# A Nanobody on a PqqD Family Protein: Reading an Interface Residue by Residue

## The covered surface

The target was a PqqD family protein from an unclassified *Domibacillus*. The binder covered a mixed surface on it: a strand edge (E18, T31, I32), an adjoining loop residue (N33), helical residues both greasy and acidic (E34, V35, G36, C39, V56, D70, I71, E73, F74), and a loop running from Y60 to V67. Nonpolar patches therefore lay beside negative charges, and exposed backbone was available along the strand.

Target sequence: MTTYVRKSEADAVELDGEWIILNMEQYTVTTINEVGGFCWELLRDKQTPESIAQAVMKEYDTQGRAVEADIEEFLAHLSRCELVDYERE

The binder was a nanobody, numbered here sequentially along its chain rather than by an antibody scheme.

Starting nanobody: QVKLEESGGGSVQAGGSLRLSCAASGHTIIFYGVGWFRQVPGKEREGVARIELPRGRTWYADSVRDRFTISQDNAKNTVYLQMNSLKLEDTAIYYCTLQGFFSSLEAREYYVWGQGTQVTVSS

Modelled complex:
């Protein structure tokens, strides 16, 4: 089980439904969509792919479809962009 | 392991209509920008229409504005392109795409592509 939390040097602003994440240490800009922004807000605190997926399913109509795989792909991409820390148990 | 299945292509006389479908499996479209591109042989793919879920913001190329409508059916995990008032110049292979949670401006933006469906408009 892996937990994720956003890096302290990464911060975001929302502009017209799009989120812009700045990594102040790497000087990078990353743009994510509305649902990505919802997930980014949750990452203020430690999260698992499952806890994020549950929050997404509560907030959005997923028609009962499991979304954990989508969330895992998102978190992996954030990690590759150096926007989150993770800890494997 | 996302798979996209386009359908609804075919032949139609100018002025007619077609509805294209893009069904996704392995992913839930609510988290994605979903769009249609088209390609005429020997030319580069061009964007036709896009919808960003869940709020449904849309974009259309000027050449199709007011003739094409993109929409979604969340229950079927499917996006549609309703094409009305078709012209000879609309003849192309139409591709459905998903753009993930990221909406980068970089040229190598991650897109998942279907196999394409042929639309042929004749006079």
């Amino acid at each position: 089980m892996t937990t994720y939390v956003r890096k302290s040097e990464a911060d975001a602003v929302e502009l017209d439904g799009e989120w812009i994440i700045l990594n102040m240490e790497q000087y990078t800009v990353t743009t994510i969509n509305e649902v990505g922004g919802f997930c980014w807000e949750l990452l203020r605190d430690k999260q698992t792919p499952e806890s994020i997926a549950q929050a997404v399913m509560k907030e959005y109509d997923t028609q009962g479809r499991a979304v954990e795989a989508d969330i895992e792909e998102f978190l992996a991409h954030l990690s590759r962009c150096e926007l989150v820390d993770y800890e494997r148990e | 392991q996302v798979k996209l299945e386009e359908s609804g292509g075919g032949s139609v006389q100018a002025g007619g209509s077609l509805r294209l479908s893009c069904a996704a499996s392995g992913h839930t479209i609510i988290f994605y920008g979903v769009g249609w591109f088209r390609q005429v042989p020997g030319k580069e793919r061009e964007g036709v229409a896009r919808i960003e879920l869940p709020r449904g913001r849309t974009w259309y190329a000027d050449s199709v504005r007011d003739r094409f409508t993109i929409s979604q059916d969340n229950a079927k995990n499917t996006v549609y392109l309703q094409m009305n008032s078709l012209k000879l110049e609309d003849t192309a292979i139409y591709y459905c795409t998903l753009q993930g949670f990221f909406s980068s401006l970089e040229a190598r933006e991650y897109y998942v592509w279907g196999q394409g469906t042929q639309v042929t408009v004749s006079s």

In the starting model, binder F31 in CDR1 sat among target V35, V56, T62 and V67, while H27 and Y32 hydrogen-bonded to D70. R55 in CDR2 formed a salt bridge with E34. In CDR3, F101 and F102 covered hydrophobic ground around V35, F74 and L78, and S103 reached E18. Every structure here is a model, and every effect on binding is a computed interface score, not a laboratory measurement.

## CDR1 and the CDR3 loop

The first mutant combined I30Y, G100S and S104D. In the starting design these residues made only slight contacts, with target D61, N33 and T31 respectively. The mutant was predicted to weaken binding by a large margin, so the start remained the running best. The model gave no reliable placement from which to read new contacts. An added negative charge at position 104, in the neighborhood of target E18, may have contributed.

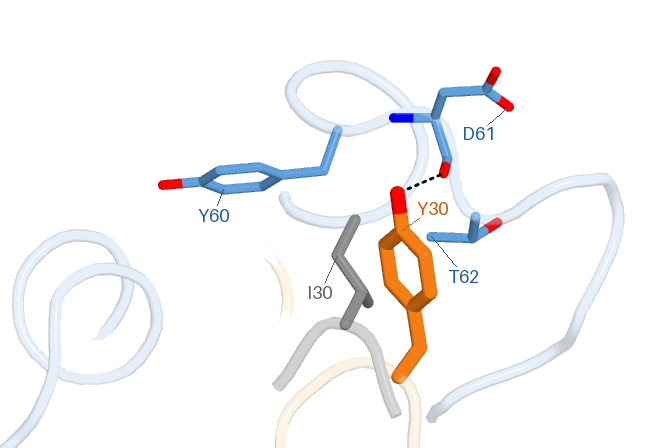
I30Y in CDR1, with the old side chain in gray, the new one in orange and target residues Y60, D61 and T62 in blue. Only one of the repeated predictions is pictured each time, with dashes for its possible hydrogen bonds; only those that persist from model to model count as bonds in the text.

G100Y, F101L and Y110S came next, again on the starting design. G100 lightly touched target N33; F101 shared a backbone pairing with N33 and lay against V35, G36, D70 and F74; Y110 had no lasting contact. This mutant was inferior by the score and was set aside. Its placement was also uncertain, so the contacts do not explain the result, though a bulky tyrosine in place of glycine could have disturbed the loop.

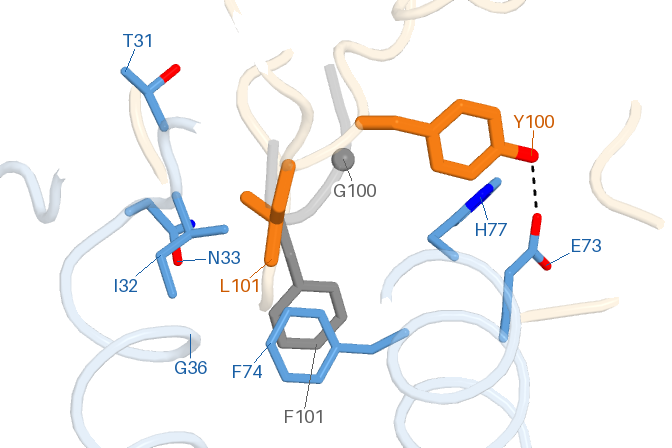
G100Y and F101L in CDR3, near target residues N33, G36 and F74.

The following mutant carried F31L, G33N and F101P. F31 made a backbone hydrogen bond to target N33 and filled the space near V35, V56, T62 and V67; G33 had no steady contact; F101 held the place just described. The mutant outperformed the start in silico by a wide margin and became the running best. L31 kept the backbone bond and most of the nonpolar contacts, binder N33 lightly met target N33, and P101 rested against E73, F74 and H77. H27 gained a hydrogen bond to E73. Proline's rigidity may have favored a better loop shape, but the three mutations were not separated.

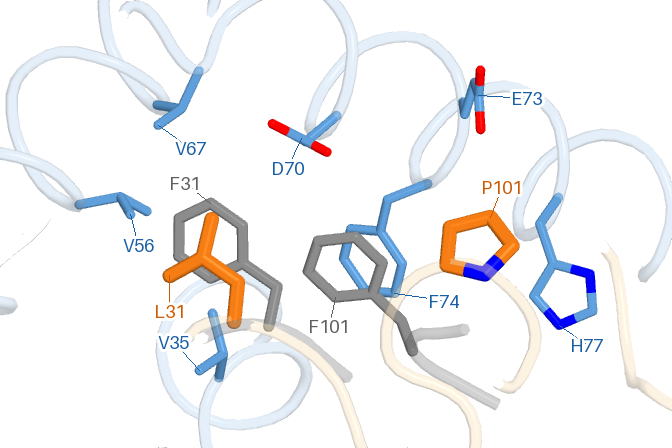
F31L and F101P, near target residues V35, V56, V67 and F74.

Y32H, R55Y and F102A were then tried on that running best. Y32 hydrogen-bonded to D70, and R55 had slight contacts with D16, G17 and E34. F102 had taken over much of F101's former role, pairing through its backbone with target N33 and covering V35, G36, D70, I71 and F74. The mutations together were predicted to be very harmful, and the running best stood. No dependable new pose emerged. Alanine's small side chain would leave much of the surface under F102 uncovered, a plausible part of the loss.

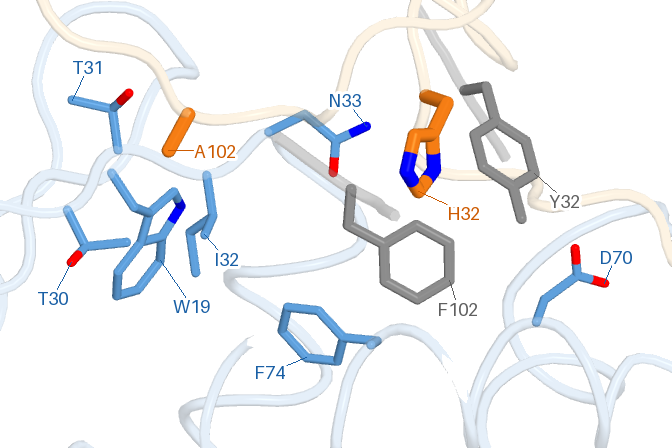
F102A and Y32H, laid onto the earlier design's pose, near target residues N33, D70 and F74.

In the mutant with N33S and L105F, the original N33 had only a light contact with target N33, and L105 a light one with E18. It underperformed in silico by a large margin and was not kept. S33 still brushed target N33, while F105 had no steady partner. H27 lost its contacts with E73 and T28 lost T62, although I30 gained T62. These modest shifts do not account for the size of the drop.

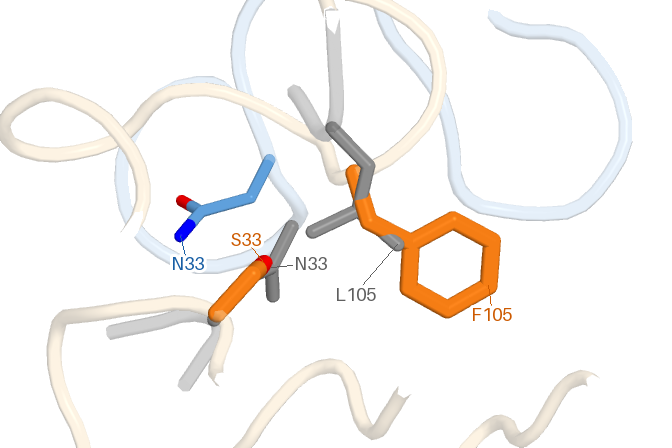
N33S and L105F, with target residue N33.

L31F and S103T followed. L31 combined its backbone bond to target N33 with packing against V35, V56, V67 and D70; S103 lightly touched T31, I32, N33 and H77. The score placed this mutant far below the running best, which was retained. F31 now lay against V35, D70 and I71 without the backbone bond, and H27 lost E73. T103 actually gained hydrogen bonds to E18 and T31, so more polar contacts did not rescue the design. Phenylalanine's greater bulk may have suited this version of CDR1 poorly.

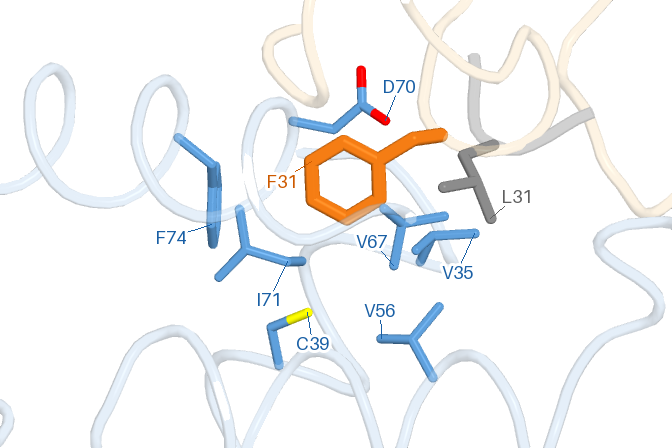
L31F in CDR1, near target residues V35, V56, V67 and D70.

## The CDR2 turn and its neighbors

P54G and Q99A were tested together. P54 nestled against E34, V35 and Y60, whereas Q99 had no steady contact with the target. Binding was predicted to be much weaker, and the mutant was dropped. The model no longer placed the complex with confidence, so the contacts cannot show which mutation mattered or why.

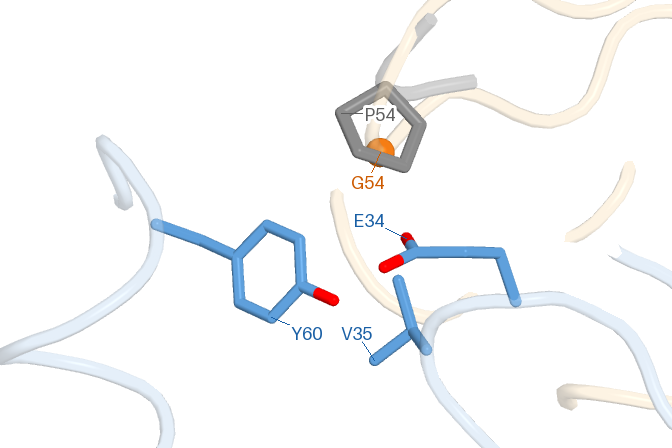
P54G in CDR2, near target residues E34, V35 and Y60.

Another mutant paired P54N with F102M, starting from the same P54 contacts and the same broad F102 contact with V35, G36, D70, I71 and F74. It was strongly inferior by the score, leaving the running best in place. No trustworthy interface could be read. Methionine is nonpolar but not aromatic, so the loss of phenylalanine's flat ring may have been part of the problem.

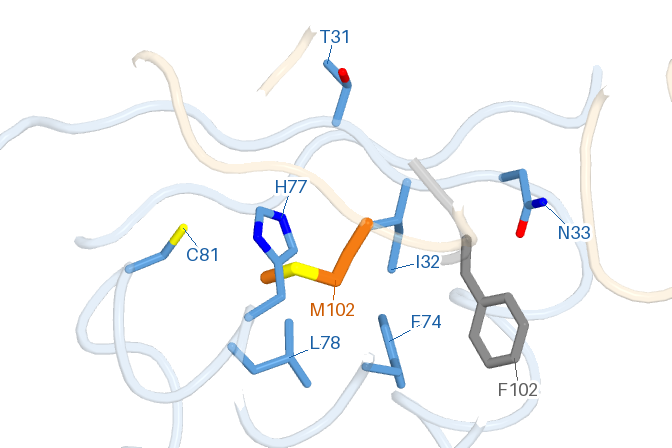
F102M, laid onto the earlier design's pose, near target residues I32, N33 and F74.

With I30Q, L31I and S104N, the mutations touched three different settings. I30 merely grazed D61; L31 sat among V35, V56, V67 and D70; S104 hydrogen-bonded to T31 and paired with its backbone. The combination was predicted to be very harmful and was rejected. Its pose was unreliable. Isoleucine is about as greasy as leucine but differently branched, so side-chain shape could have mattered at position 31.

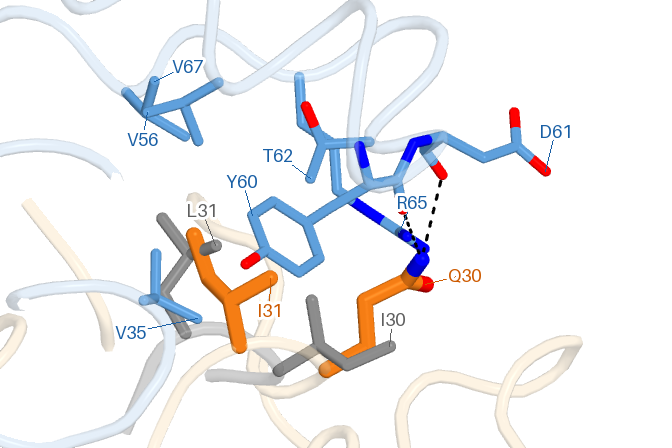
I30Q and L31I in CDR1, near target residues V35, V56, D61 and V67.

The mutant with H27K and R108M changed one contact residue and one bystander. H27 hydrogen-bonded to E73 and lay against D70; R108 touched nothing steadily. The pair was predicted to be harmless, scoring about level with the running best, which was not replaced. K27 formed a salt bridge with E73, while M108 remained without contact. S103 gained a backbone pairing with T31, but T28 lost a backbone bond to D70. A positive charge beside an acid is a natural substitute for the histidine's hydrogen bond.

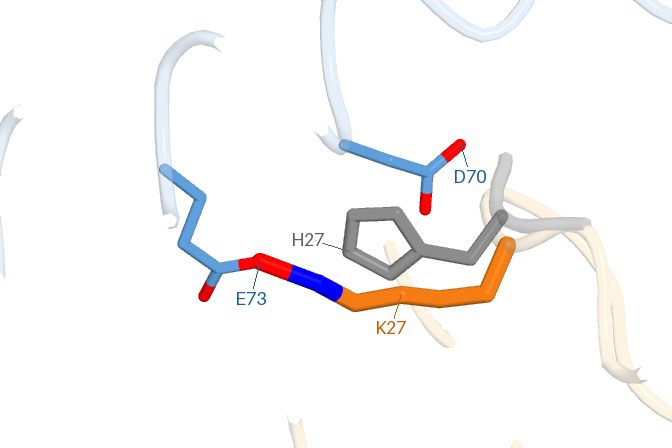
H27K in CDR1, near target residues D70 and E73.

L31A, R55K and S104F were introduced next. They replaced the leucine against V35, V56 and V67, the arginine near D16, G17 and E34, and the serine bonded to T31. The mutant was predicted to weaken binding severely and went no further. No firm new contacts were available. Alanine would offer far less nonpolar surface than leucine, which may explain some of the loss.

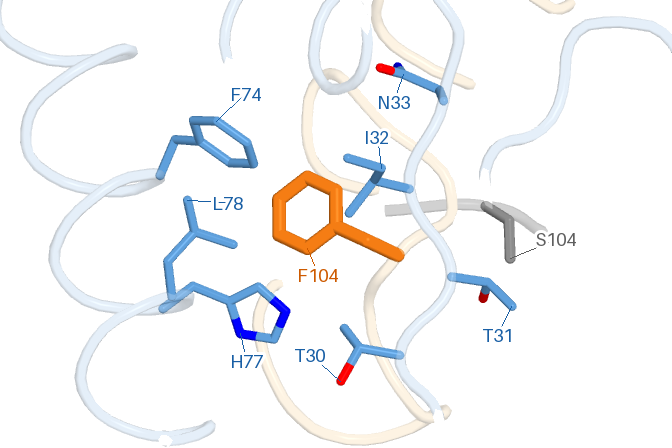
S104F, laid onto the earlier design's pose, near target residues T31, I32 and F74.

I30V and P54T were smaller changes. I30 had its slight contact with D61, and P54 its packing against E34, V35 and Y60. Even so, the mutant underperformed greatly in silico, and the running best was kept. With no confident placement, the contacts offer no explanation for so large an effect from such modest mutations.

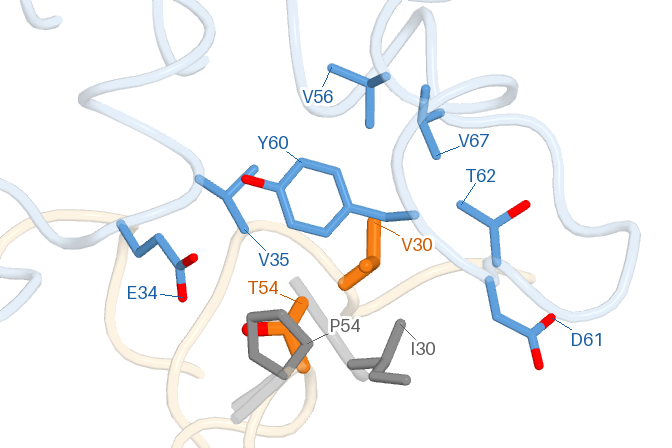
I30V and P54T, near target residues E34, V35, Y60 and D61.

Y32K and F102Q altered the tyrosine bonded to D70 and the phenylalanine spread over V35, G36, D70, I71 and F74. By the score, this mutant was far inferior, and it was discarded. Its pose was not dependable. Lysine's charge could in principle suit D70, but glutamine is polar and lacks an aromatic ring, a poor match for the nonpolar part of the patch.

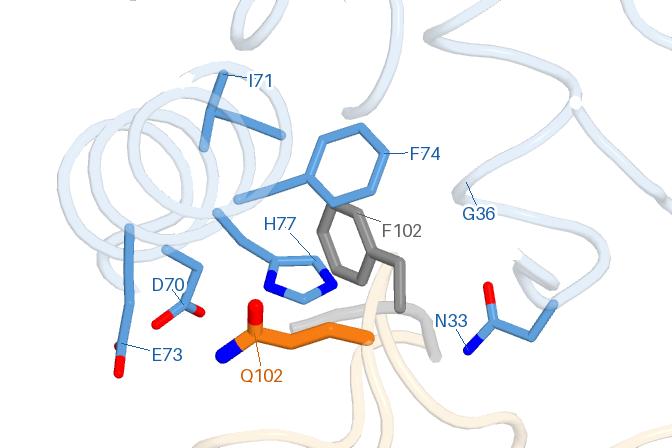
F102Q in CDR3, near target residues G36, D70, I71 and F74.

## The CDR3 strand contact

L105D and Y110N were made together. L105 only grazed E18, and Y110 had no steady target contact. The mutant was predicted to strengthen binding plainly and became the new running best. D105 made a backbone hydrogen bond to T31; N110 stayed out of contact. S104 gained a hydrogen bond to E18, F102 reached C39, and binder E52 no longer sat close to the like-charged E18. Relief of that repulsion may have helped, though neither mutation was tested alone.

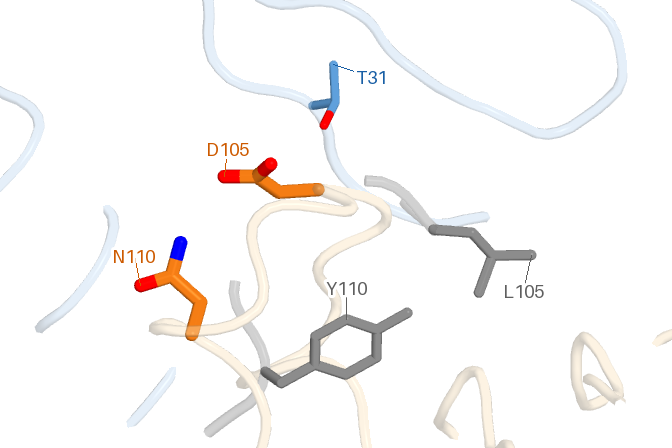
L105D and Y110N, with the old binder laid onto the new pose, near target residue T31.

On this new background came Y32F and D105P. Y32 hydrogen-bonded to D70, and D105 bonded to T31 through its backbone. The result was a large predicted weakening, so the running best held. F32 still lay against D70 but had no hydrogen bond, and P105 had no steady contact. H27 also lost its bond to E73. Losing the hydroxyl that tyrosine has and phenylalanine lacks is a likely contributor.

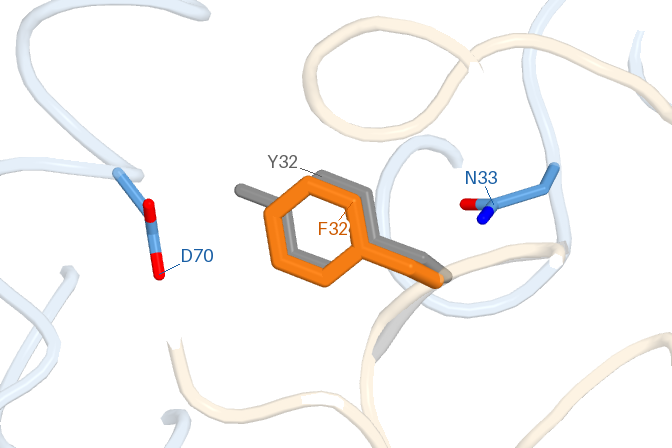
Y32F in CDR1, near target residues N33 and D70.

## The CDR1–CDR2 edge

I30S, L53G and P54G reshaped neighboring loops. I30 had slight contacts with D61 and T62, L53 had none that lasted, and P54 packed against E34, V35 and Y60. The mutant was superior by the score, a plain gain, and replaced the running best. S30 hydrogen-bonded to the backbone of D61. G53 and G54 made only light contacts, but R55 gained a backbone bond to E34, and binder N33 now hydrogen-bonded to target N33. Small, flexible glycines may have let CDR2 settle closer, although the contributions cannot be divided.

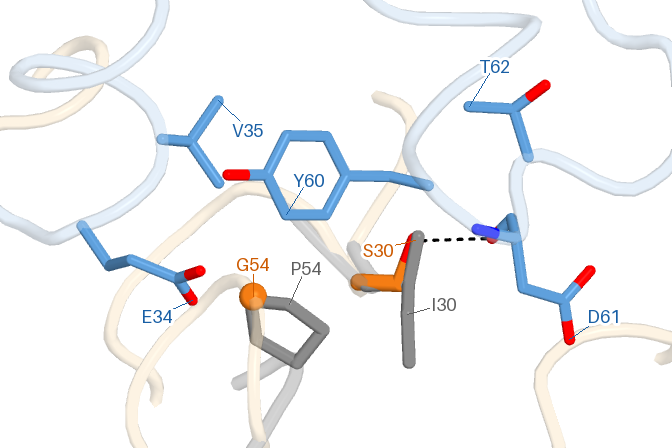
I30S and P54G, near target residues E34, V35, Y60 and D61.

## The CDR3 core and its flanks

P101I, F102T and S104Y struck the center of CDR3. P101 lay against E73 and F74; F102 covered V35, G36, C39, D70, I71 and F74; S104 hydrogen-bonded to E18, T31 and the backbone of I32. The mutant was predicted to be harmful, and the running best survived. I101 took up the backbone pairing with target N33, T102 reached only F74 and H77, and Y104 was left with glancing contacts. Threonine is probably too small to replace phenylalanine's coverage.

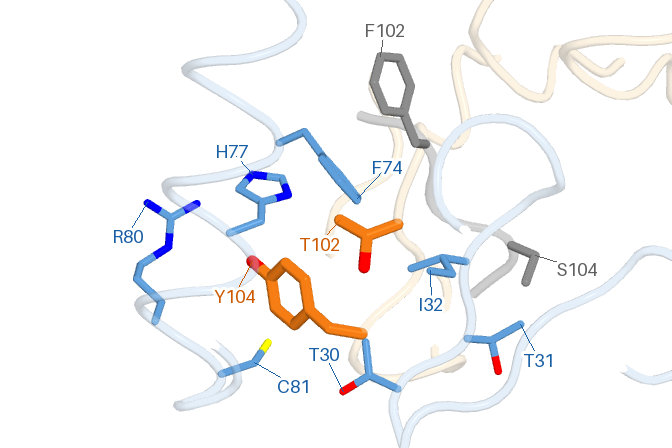
F102T and S104Y, near target residues T31, I32, F74 and H77.

Y32D, S104Q and D105H were combined next, altering the bond to D70, the serine's network around E18 and T31, and the backbone bond to T31. This mutant underperformed in silico and was not adopted. D32 only grazed target N33, Q104 only T31, while H105 packed against T31. H27 and T28 gained hydrogen bonds to D70, but these did not compensate. Placing an acid at position 32, near D70, probably introduced unfavorable charge.

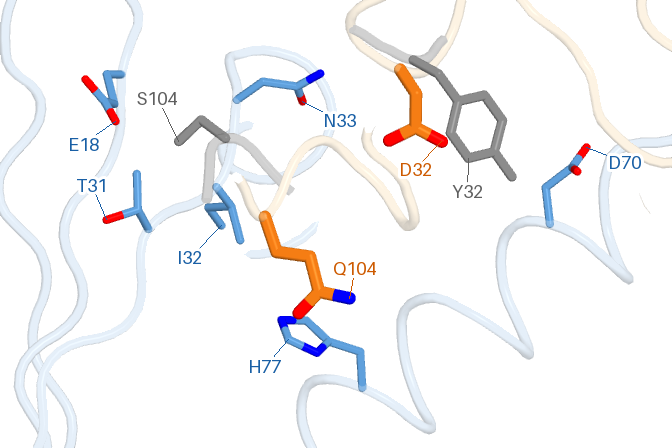
Y32D and S104Q, near target residues E18, T31, I32 and D70.

T28S, G53D and S104A were also tested as a set. T28 packed against T62 and V67, G53 lightly touched N33, E34 and V35 on the target, and S104 held its hydrogen bonds to E18, T31 and I32. The set was predicted to weaken binding greatly, and the running best remained. S28 had only light contacts. D53 bonded to the backbone of E34 and V35 but brought its negative charge close to E34. A104 still packed against E18, T31 and I32, yet without a hydroxyl it could not keep the serine's side-chain hydrogen bonds, a likely cost.

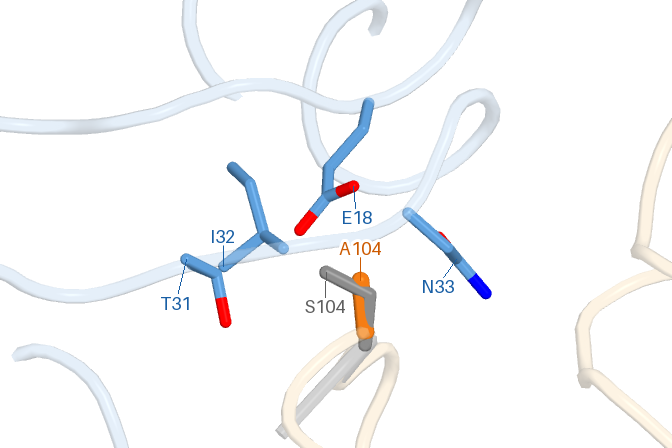
S104A in CDR3, near target residues E18, T31, I32 and N33.

The overall best was therefore the mutant that added I30S, L53G and P54G to the earlier F31L, G33N, F101P, L105D and Y110N. It was predicted to bind far better than the start.

Final nanobody: QVKLEESGGGSVQAGGSLRLSCAASGHTISLYNVGWFRQVPGKEREGVARIEGGRGRTWYADSVRDRFTISQDNAKNTVYLQMNSLKLEDTAIYYCTLQGPFSSDEARENYVWGQGTQVTVSS

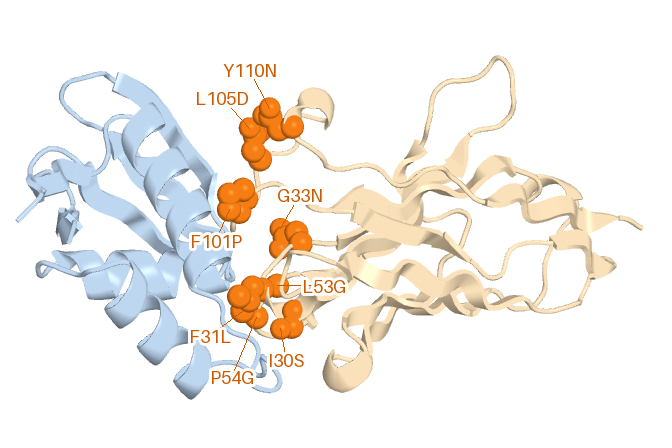
The whole final complex, with the target in pale blue, the binder in pale orange and the side chains that differ from the start as orange spheres.

## What this target wants from a binder

The predictions favor a large aromatic at position 102, covering V35, G36, C39, I71 and F74. Alanine, methionine, glutamine and threonine there all appeared in weaker mutants. Position 31 favors leucine against V35, V56 and V67; phenylalanine, isoleucine and alanine fared worse once the loop had changed.

Polar contacts frame this core. Y32 suits D70 through its hydrogen bond, and S104 suits the strand edge at E18, T31 and I32, where larger, acidic or hydroxyl-free replacements all accompanied losses. Near E73, histidine and lysine at position 27 looked interchangeable. R55 matches the acid E34, whereas an aspartate at position 53 brought like charge toward it.

Some lessons depend on context. P54G accompanied a loss with Q99A but a gain with I30S and L53G, so glycine at 54 is not favorable by itself. F101P, L105D and I30S also arrived in company, and their separate values remain unknown. Since every mutant carried more than one mutation, these are preferences to test singly: keep the aromatic center, keep small polar groups at the strand, and avoid new negative charge beside the target's acids.